The target is a NERD domain-containing protein from Paenibacillaceae, a bacterial family; the domain takes its name from its relation to nucleases. The site is a largely greasy patch of β-strand, bordered by loops and short stretches of helix that bring polar and charged groups to its edge. The binder is an 86-residue helical minibinder. Both the structures and the outcomes below were computed, by scoring modelled interfaces, and nothing was measured.

Target sequence: MDVNEKIVYAWLASKNYFIIDGIDYGQFHSDIDILAVNIKTKEILDCEVKIRTGSTKISGGENKQNGFLHFVNQLNALDRNDKIEDIVGGSHGYHIKKIFITTYSLLGKPINRSKWISKFTQENIEVRFIEDIVQELEQHALSLPLSKNEVVQILRLQSIKNKLK

Starting binder sequence: GEKLSEEEEATVKLLGNLFKYAVRKYPSVSDPDDIDFDSSDSSFRDFLKVQMKTLSDSELEALAARSNSPLGRLALEELEKRRARQ

This is the structural model for those sequences.
Amino acid sequence: MDVNEKIVYAWLASKNYFIIDGIDYGQFHSDIDILAVNIKTKEILDCEVKIRTGSTKISGGENKQNGFLHFVNQLNALDRNDKIEDIVGGSHGYHIKKIFITTYSLLGKPINRSKWISKFTQENIEVRFIEDIVQELEQHALSLPLSKNEVVQILRLQSIKNKLK
Amino acid sequence: GEKLSEEEEATVKLLGNLFKYAVRKYPSVSDPDDIDFDSSDSSFRDFLKVQMKTLSDSELEALAARSNSPLGRLALEELEKRRARQ
């Protein structure tokens, strides 16, 4: 699990999701980054984590690094959905959401970002930004349970340091 | 209650399936029915205990009855704690 996935894991764990990572599907062993379940809210989240911190911008095509159609086809793939249904066993009463987690910079300036978010919404995909997730975690760092997750450990230490001021 | 609602039935089935999948991901546990939570990852056990607290008595009873596994034993443990608080 890379650092960006550890951030998303910490965020969802703080919201009482049951999290499965490293799910493989299809004949080419594609991966679901994070599958999360909340029993109380009856939500199932299928999360794809694509973090770009450089100058890379989203395009309309199928490029694996930045293609809108690539991300949509990956999240909405039939064999991916079949795998999720196999794991959850026909999730009656549960709402399955597709979540694309990325950086603000991938979607560009605010006006272009809004247009891309609308395009994802038309494909039944919710967009979330890692910067917002980190901000939320920072605000609640000391209420996070102790864990081996290095992101949680760093955020807790940062909170303790700030209280010494 | 004796009969689960459709939503309660879905929750019981979902938890059973998630447990089986999560256990297969941890190769130190070759048989889900033989998991020793005292020797396994305590964070996974603690997470499951938190989930048990959110379930209805009927859901817990269904898990305990349908599973001779650690999941069923955790459900029974939570039921016993609830009885002790009454």
């Amino acid at each position: 699990m890379d650092v960006n996935e550890k951030i998303v894991y910490a965020w969802l764990a703080s919201k009482n999701y049951f999290i499965i990572d490293g799910i493989d599907y299809g004949q080419f062993h594609s991966d679901i980054d994070i599958l999360a379940v909340n029993i109380k809210t009856k939500e199932i989240l299928d999360c794809e984590v694509k973090i770009r911190t450089g100058s890379t911008k989203i395009s309309g095509g199928e490029n694996k690094q930045n293609g809108f159609l690539h991300f949509v086809n990956q999240l909405n793939a039939l064999d991916r959905n079949d795998k999720i249904e196999d794991i959850v066993g026909g999730s009656h009463g549960y709402h399955i959401k597709k979540i694309f987690i990325t950086t603000y910079s991938l979607l560009g300036k605010p006006i272009n970002r809004s247009k891309w978010i609308s395009k994802f919404t038309q494909e039944n995909i919710e967009v979330r930004f890692i910067e917002d997730i980190v901000q939320e975690l920072e605000q609640h760092a000391l209420s996070l349970p102790l864990s081996k997750n290095e992101v949680v450990q760093i955020l807790r230490l940062q909170s303790i340091k700030n209280k010494l001021k | 209650g004796e009969k689960l609602s459709e939503e309660e039935e879905a929750t019981v089935k979902l938890l059973g399936n998630l447990f089986k999948y999560a256990v297969r991901k941890y190769p130190s546990v070759s048989d889900p029915d033989d998991i020793d939570f005292d020797s396994s990852d305590s964070s996974f056990r603690d997470f499951l205990k938190v989930q048990m607290k959110t379930l209805s008595d009927s859901e817990l009873e269904a898990l305990a009855a349908r599973s001779n596994s650690p999941l069923g034993r955790l459900a029974l443990e939570e039921l016993e704690k609830r009885r002790a608080r009454q």

On the target, F18, I19, I20 and V37 form the nonpolar strand surface, with I39, K40 and K42 beside them. I87 and V88 lie along one edge, Y9 and N16 along another, and S147 to E150 form a further border. The starting binder covered this with two helices. From helix 1, L14, L15, L18 and Y21 lay against the greasy surface, while T11 hydrogen-bonded to the target's K42 and Y94. From helix 2, F44 and F47 reached the target's F18.

The first variant carried E to P at position 7, near the start of helix 1, where E7 had rested against the target's K42. It was predicted to leave binding about unchanged. P7 kept only a faint touch on K42, which suggests that the original contact, made without a salt bridge, was worth little.

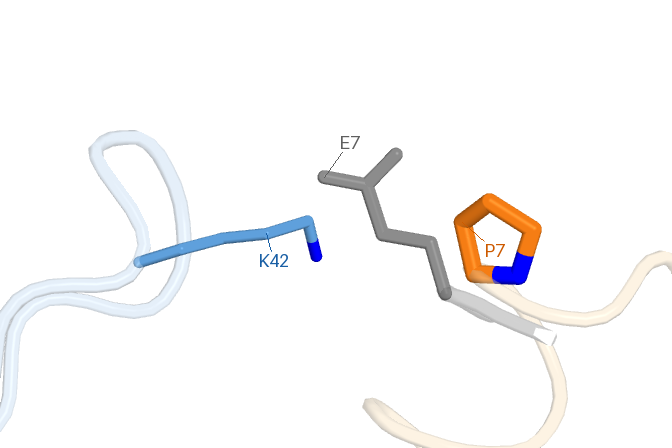
Close-up of E7P beside the target's K42, with the old side chain in gray, the new one in orange and the target in blue. Each close-up shows one of several predicted models, with close polar atoms joined by dashes; some don't hold up in repeat predictions, and the text doesn't count them.

The next variant had A to N at position 10, one turn further along helix 1, where the small A10 touched the target's H92. The complex was predicted to be neither stabilized nor destabilized to any real degree. N10 stayed against H92 and added a side-chain hydrogen bond to its backbone, and the binder's N17 picked up contacts with V88. The likely reason is that polar bonds at a watery rim replace bonds to water, for little net gain.

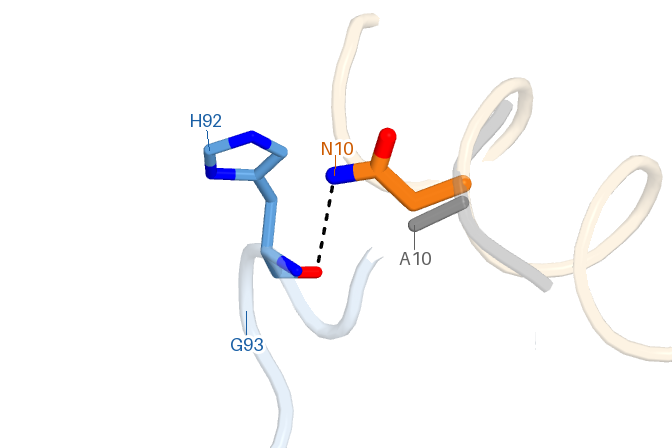
Close-up of A10N with the target's H92 and G93.

Two mutations then came together: E to D at position 7, again facing K42, and F to Q at position 47 in helix 2, where F47 had packed on the target's Y17 and F18. This variant was predicted to boost binding plainly, and it became the current lead. D7 formed a salt bridge with K42. Q47 kept its contact with F18 while its side chain hydrogen-bonded to Y9 and to the backbone of I19. Q probably suits a spot where polar groups lie beside a greasy one, but the pair was never split, so neither mutation can claim the gain.

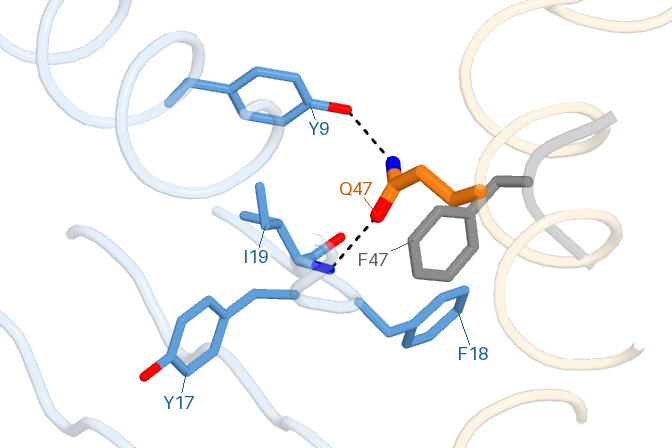
Close-up of F47Q with the target's Y9, Y17, F18 and I19.

Y to F at position 26 came next, in the loop after helix 1, removing the hydroxyl from a residue that had hydrogen-bonded to the target's D21. Predicted binding barely moved. F26 made no lasting contact with the target, and T11 lost its bond to Y94, while the binder's Y21 gained a contact with K83. The D21 bond, out at the edge, was apparently dispensable.

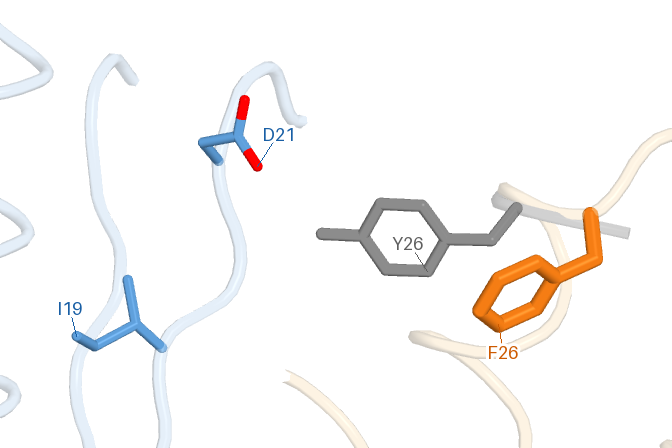
Close-up of Y26F with the target's I19 and D21.

Another double variant put L to E at position 18, in the middle of helix 1, and Q to Y at position 47. L18 had packed on the target's F18 and V37; Q47 had held Y9, F18 and the backbone of I19. The pair was predicted to diminish binding severely. The model could not place this binder reliably, so its new contacts cannot be read. A negative charge set against two nonpolar side chains is a likely cause, though the part played by Y47 is unknown.

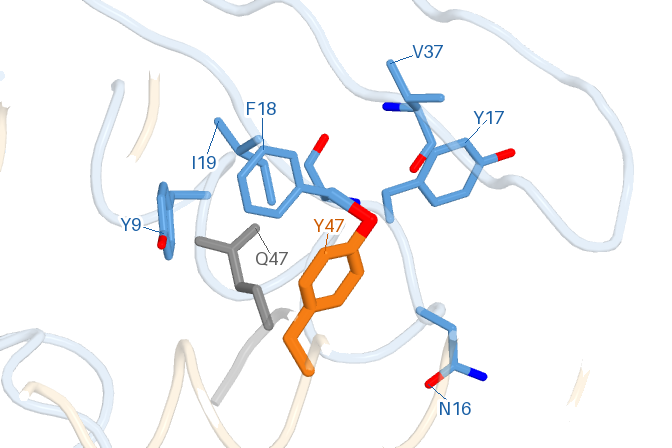
Close-up of Q47Y with the target's Y9, N16, Y17, F18, I19 and V37.

At position 50 in helix 2, V to I added one carbon to a side chain resting on the target's N16. The complex was predicted to be about as stable as before. I50 sat against N16 just as V50 had, and extra grease facing a polar residue probably has little to offer.

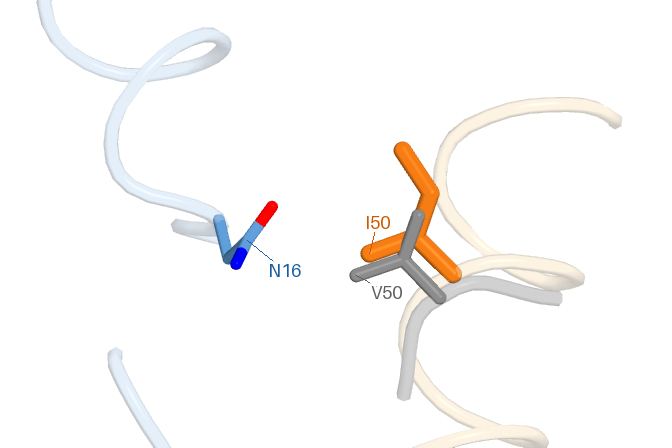
Close-up of V50I with the target's N16.

Position 18 was then changed alone, L to R, setting a long, positively charged side chain where L18 had met F18 and V37. This was predicted to destabilize the complex drastically, and again no dependable placement emerged. With no second mutation to share the blame, the loss belongs to position 18, probably because a charge is costly to bury among greasy neighbors.

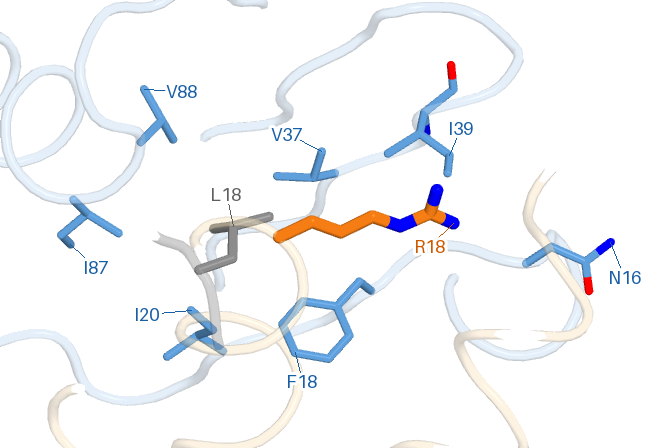
Close-up of L18R, the variant laid onto the earlier design's pose, with the target's N16, F18, I20, V37, I39, I87 and V88.

The same residue changed once more, L to P at position 18, together with Q to L at position 51 in helix 2. Q51 had packed on the target's F18 and I39 while its side chain hydrogen-bonded to the backbone of N16. Binding was predicted to be diminished heavily, with the binder's placement once more uncertain. P fits poorly in the middle of a helix and also gives up L's bulk, which may explain much of the damage, but the share due to L51 cannot be separated.

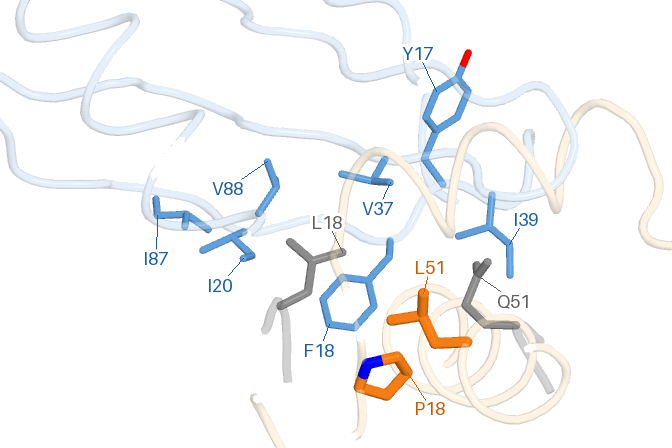
Close-up of L18P and Q51L, the variant laid onto the earlier design's pose, with the target's Y17, F18, I20, V37, I39, I87 and V88.

L to F at position 48, in helix 2, exchanged one greasy side chain for a larger, aromatic one at a point where L48 packed on the target's F18. This single mutation was predicted to boost binding greatly, and the variant became the current lead. F48 still packed on F18. Around it, T11 now hydrogen-bonded to K42 and to the backbone of I39, and L14 reached I39, while T11's bond to Y94 and Y26's to D21 disappeared. The broader aromatic surface probably covers F18 better.

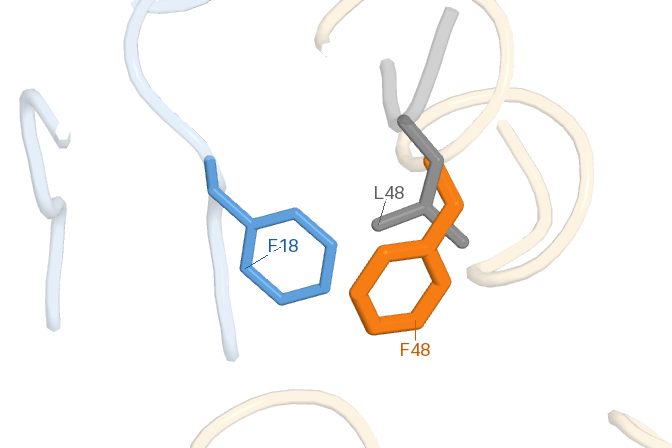
Close-up of L48F with the target's F18.

Helix 1 then took A to Q at position 10 and T to D at position 11. In the current lead A10 only grazed K42, while T11 packed on I39 and hydrogen-bonded to its backbone and to K42. The two changes together were predicted to make little difference. Q10 bonded to the backbone of G90 and H92, and D11 formed a salt bridge with K42, but D7 lost its own. One lysine seems to have traded one acidic partner for another.

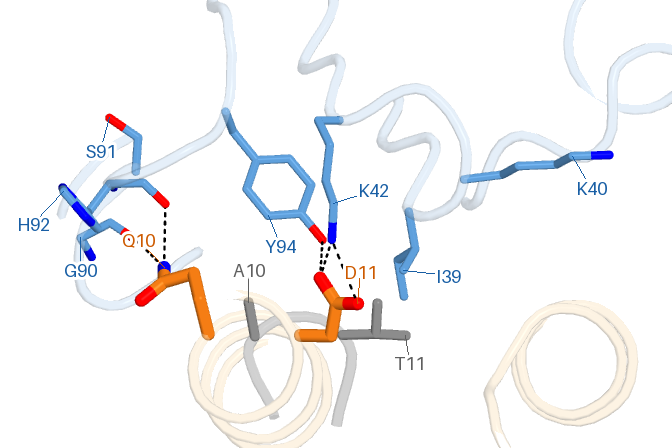
Close-up of A10Q and T11D with the target's I39, K40, K42, G90, S91, H92 and Y94.

T to D at position 11 returned, now with L to T at position 14, where L14 packed on the target's V37, I39 and V88. This combination was predicted to diminish binding plainly. D11 again took K42 from D7, and T14 touched only Y94. Losing L14's greasy contacts may have hurt, but the contacts alone do not settle how the two mutations share the loss.

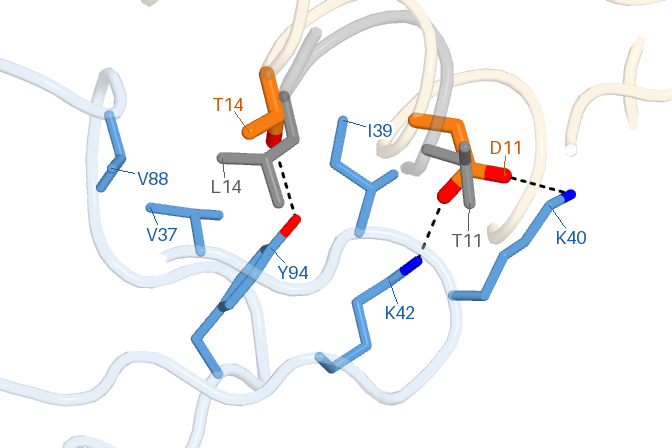
Close-up of T11D and L14T with the target's V37, I39, K40, K42, V88 and Y94.

L to T at position 14 was next tried by itself, giving up the same contacts with V37, I39 and V88. The complex was predicted to hold about as well as the current lead. T14 packed on Y94 and hydrogen-bonded to it, and K13 and N17 gained contacts with G89. These may have made up for the lost greasy surface, so the earlier drop cannot be pinned on T14 alone.

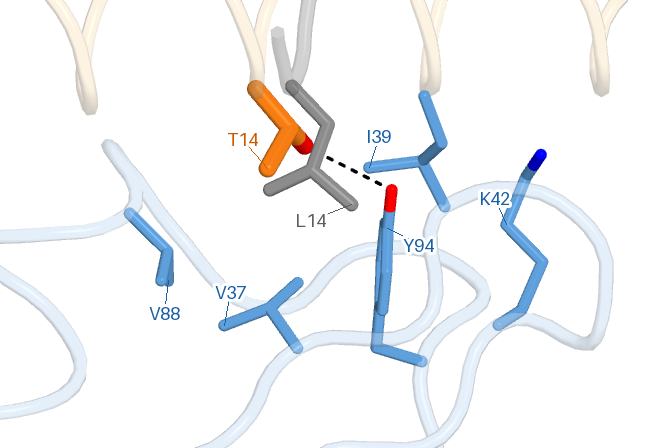
Close-up of L14T with the target's V37, I39, K42, V88 and Y94.

D to R at position 46 reversed a charge in helix 2 on a residue with no steady contact with the target. Predicted binding stayed level. R46 did not reach the target either, which fits the result.

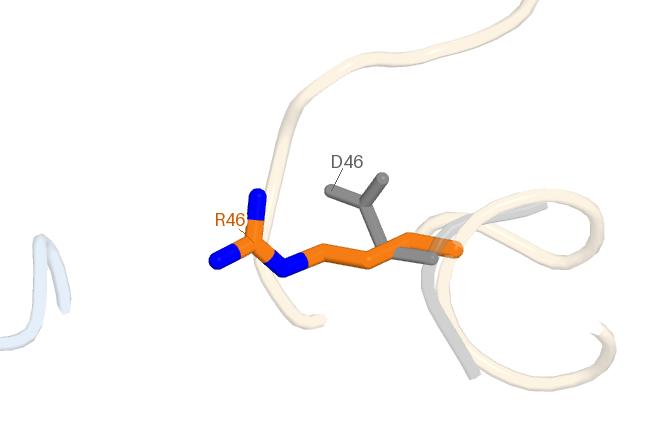
Close-up of D46R, with no target residue near enough to be drawn.

The following variant joined D to T at position 41, in the loop before helix 2, with F back to L at position 48. D41 had hydrogen-bonded through its side chain to the backbone of the target's N149, though close to the like charge of E150; F48 had packed on F18. The pair was predicted to destabilize the complex severely. T41 only brushed S147, K148 and N149. L48 still met F18, but T11 lost its bonds to I39 and K42, and L14 its contact with I39. The smaller side chain at 48 is a likely contributor, given the earlier single change there, though T41 may have added to the harm.

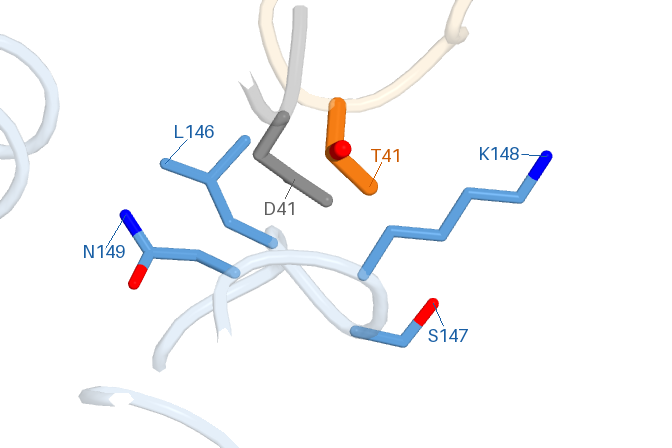
Close-up of D41T, the old binder laid onto the new pose, with the target's L146, S147, K148 and N149.

Position 41 changed again, D to Q, alongside F to Y at position 44 in helix 2, where F44 packed on the target's F18 and I20. Predicted binding was essentially unaltered. Q41 lost touch with the target, and Y44 kept F18 but not I20. Removing D41 gives up a hydrogen bond but also relieves its repulsion with E150, and the two may roughly cancel.

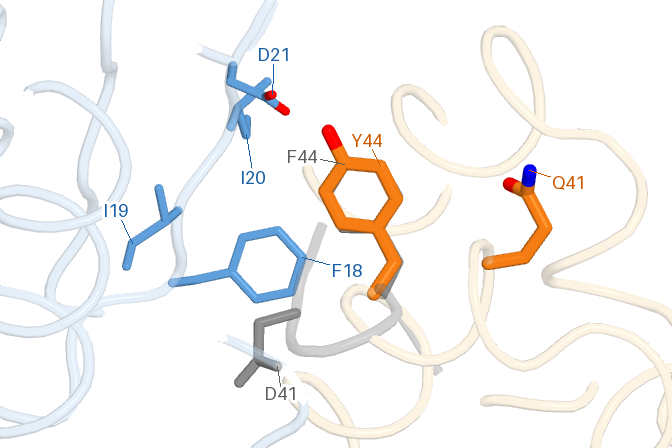
Close-up of D41Q and F44Y, the old binder laid onto the new pose, with the target's F18, I19, I20 and D21.

K to Q at position 13, in helix 1, was paired with D to R at position 46; neither original residue had a steady contact with the target. The complex was predicted to be neither firmer nor weaker. Q13 packed on S91 and hydrogen-bonded to the backbone of G90, while R46 again touched nothing. As with N10, one more polar bond at the rim seems to have bought little.

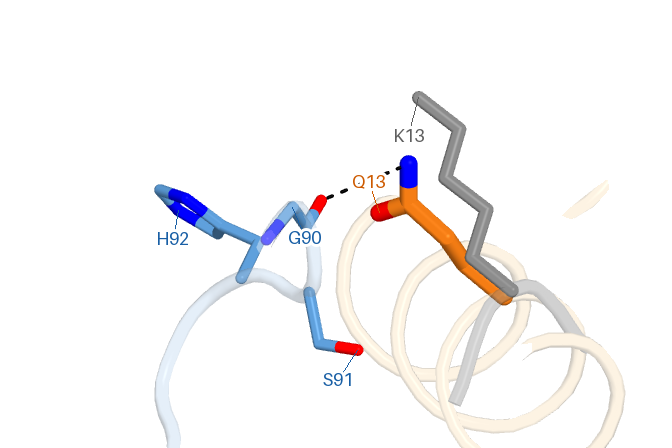
Close-up of K13Q with the target's G90, S91 and H92.

L to A at position 76 trimmed a side chain in helix 4, away from the target. No meaningful change in binding was predicted. A76 made no contact, as expected, although D41 gained a salt bridge with the target's K6 and S42 a contact with Y9. The contacts do not explain why these gains brought no benefit.

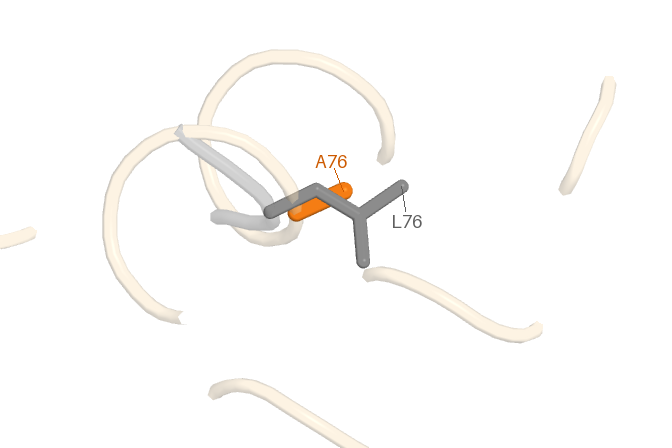
Close-up of L76A, with no target residue near enough to be drawn.

The last variant combined L to Q at position 14 with D to A at position 41, touching the contacts with V37, I39 and V88 on one side and with N149 on the other. It was predicted to bind about as well as the current lead. Q14 packed on I39 and Y94 and hydrogen-bonded to the backbone of V88, while A41 reached nothing. Q14's mix of greasy and polar contacts may have offset what L14 gave up.

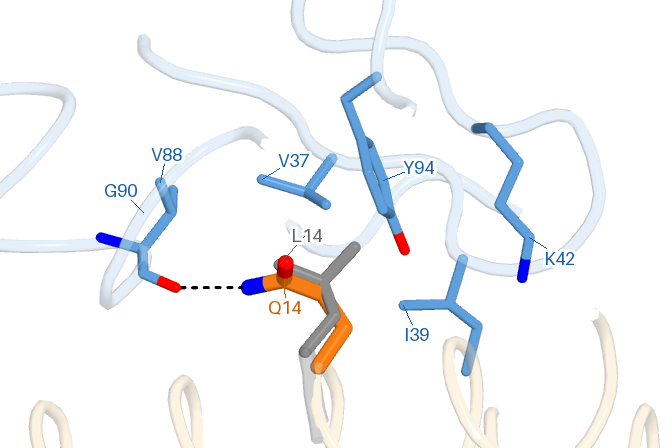
Close-up of L14Q with the target's V37, I39, K42, V88, G90 and Y94.

The best design overall was therefore the lead carrying D7, Q47 and F48, predicted to bind far better than the starting binder.

Final binder sequence: GEKLSEDEEATVKLLGNLFKYAVRKYPSVSDPDDIDFDSSDSSFRDQFKVQMKTLSDSELEALAARSNSPLGRLALEELEKRRARQ

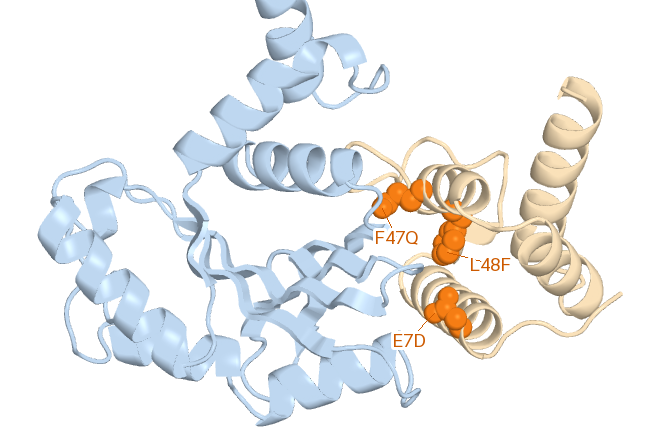
The whole final complex, with the target in pale blue, the binder in pale orange and the side chains that differ from the start as orange spheres.

Taken together, the predictions favor a binder that covers the target's F18 and V37 with nonpolar bulk. Position 18 was the most sensitive: it wants L, and R alone was enough to ruin the modelled complex. E and P fared as badly, though each had a companion mutation. Position 48 wants a large aromatic, with F clearly preferred to L. At 47, Q is favored for reaching Y9 and the backbone of I19 while still touching F18, a lesson softened by its arrival alongside D7.

Around that core, the computed demands were looser. K42 welcomes an acidic partner, but a second one nearby only competed for it. Position 14 accepted L, T or Q, although T alongside D11 was predicted to be worse. Position 41 tolerated Q and A in company with other changes, so its bond to N149 looks expendable. Extra polar contacts near G90 and H92 added little, and position 46 was indifferent to charge. What to avoid, on this evidence, is a charge or a helix-breaking P at position 18, and any loss of aromatic bulk at 48.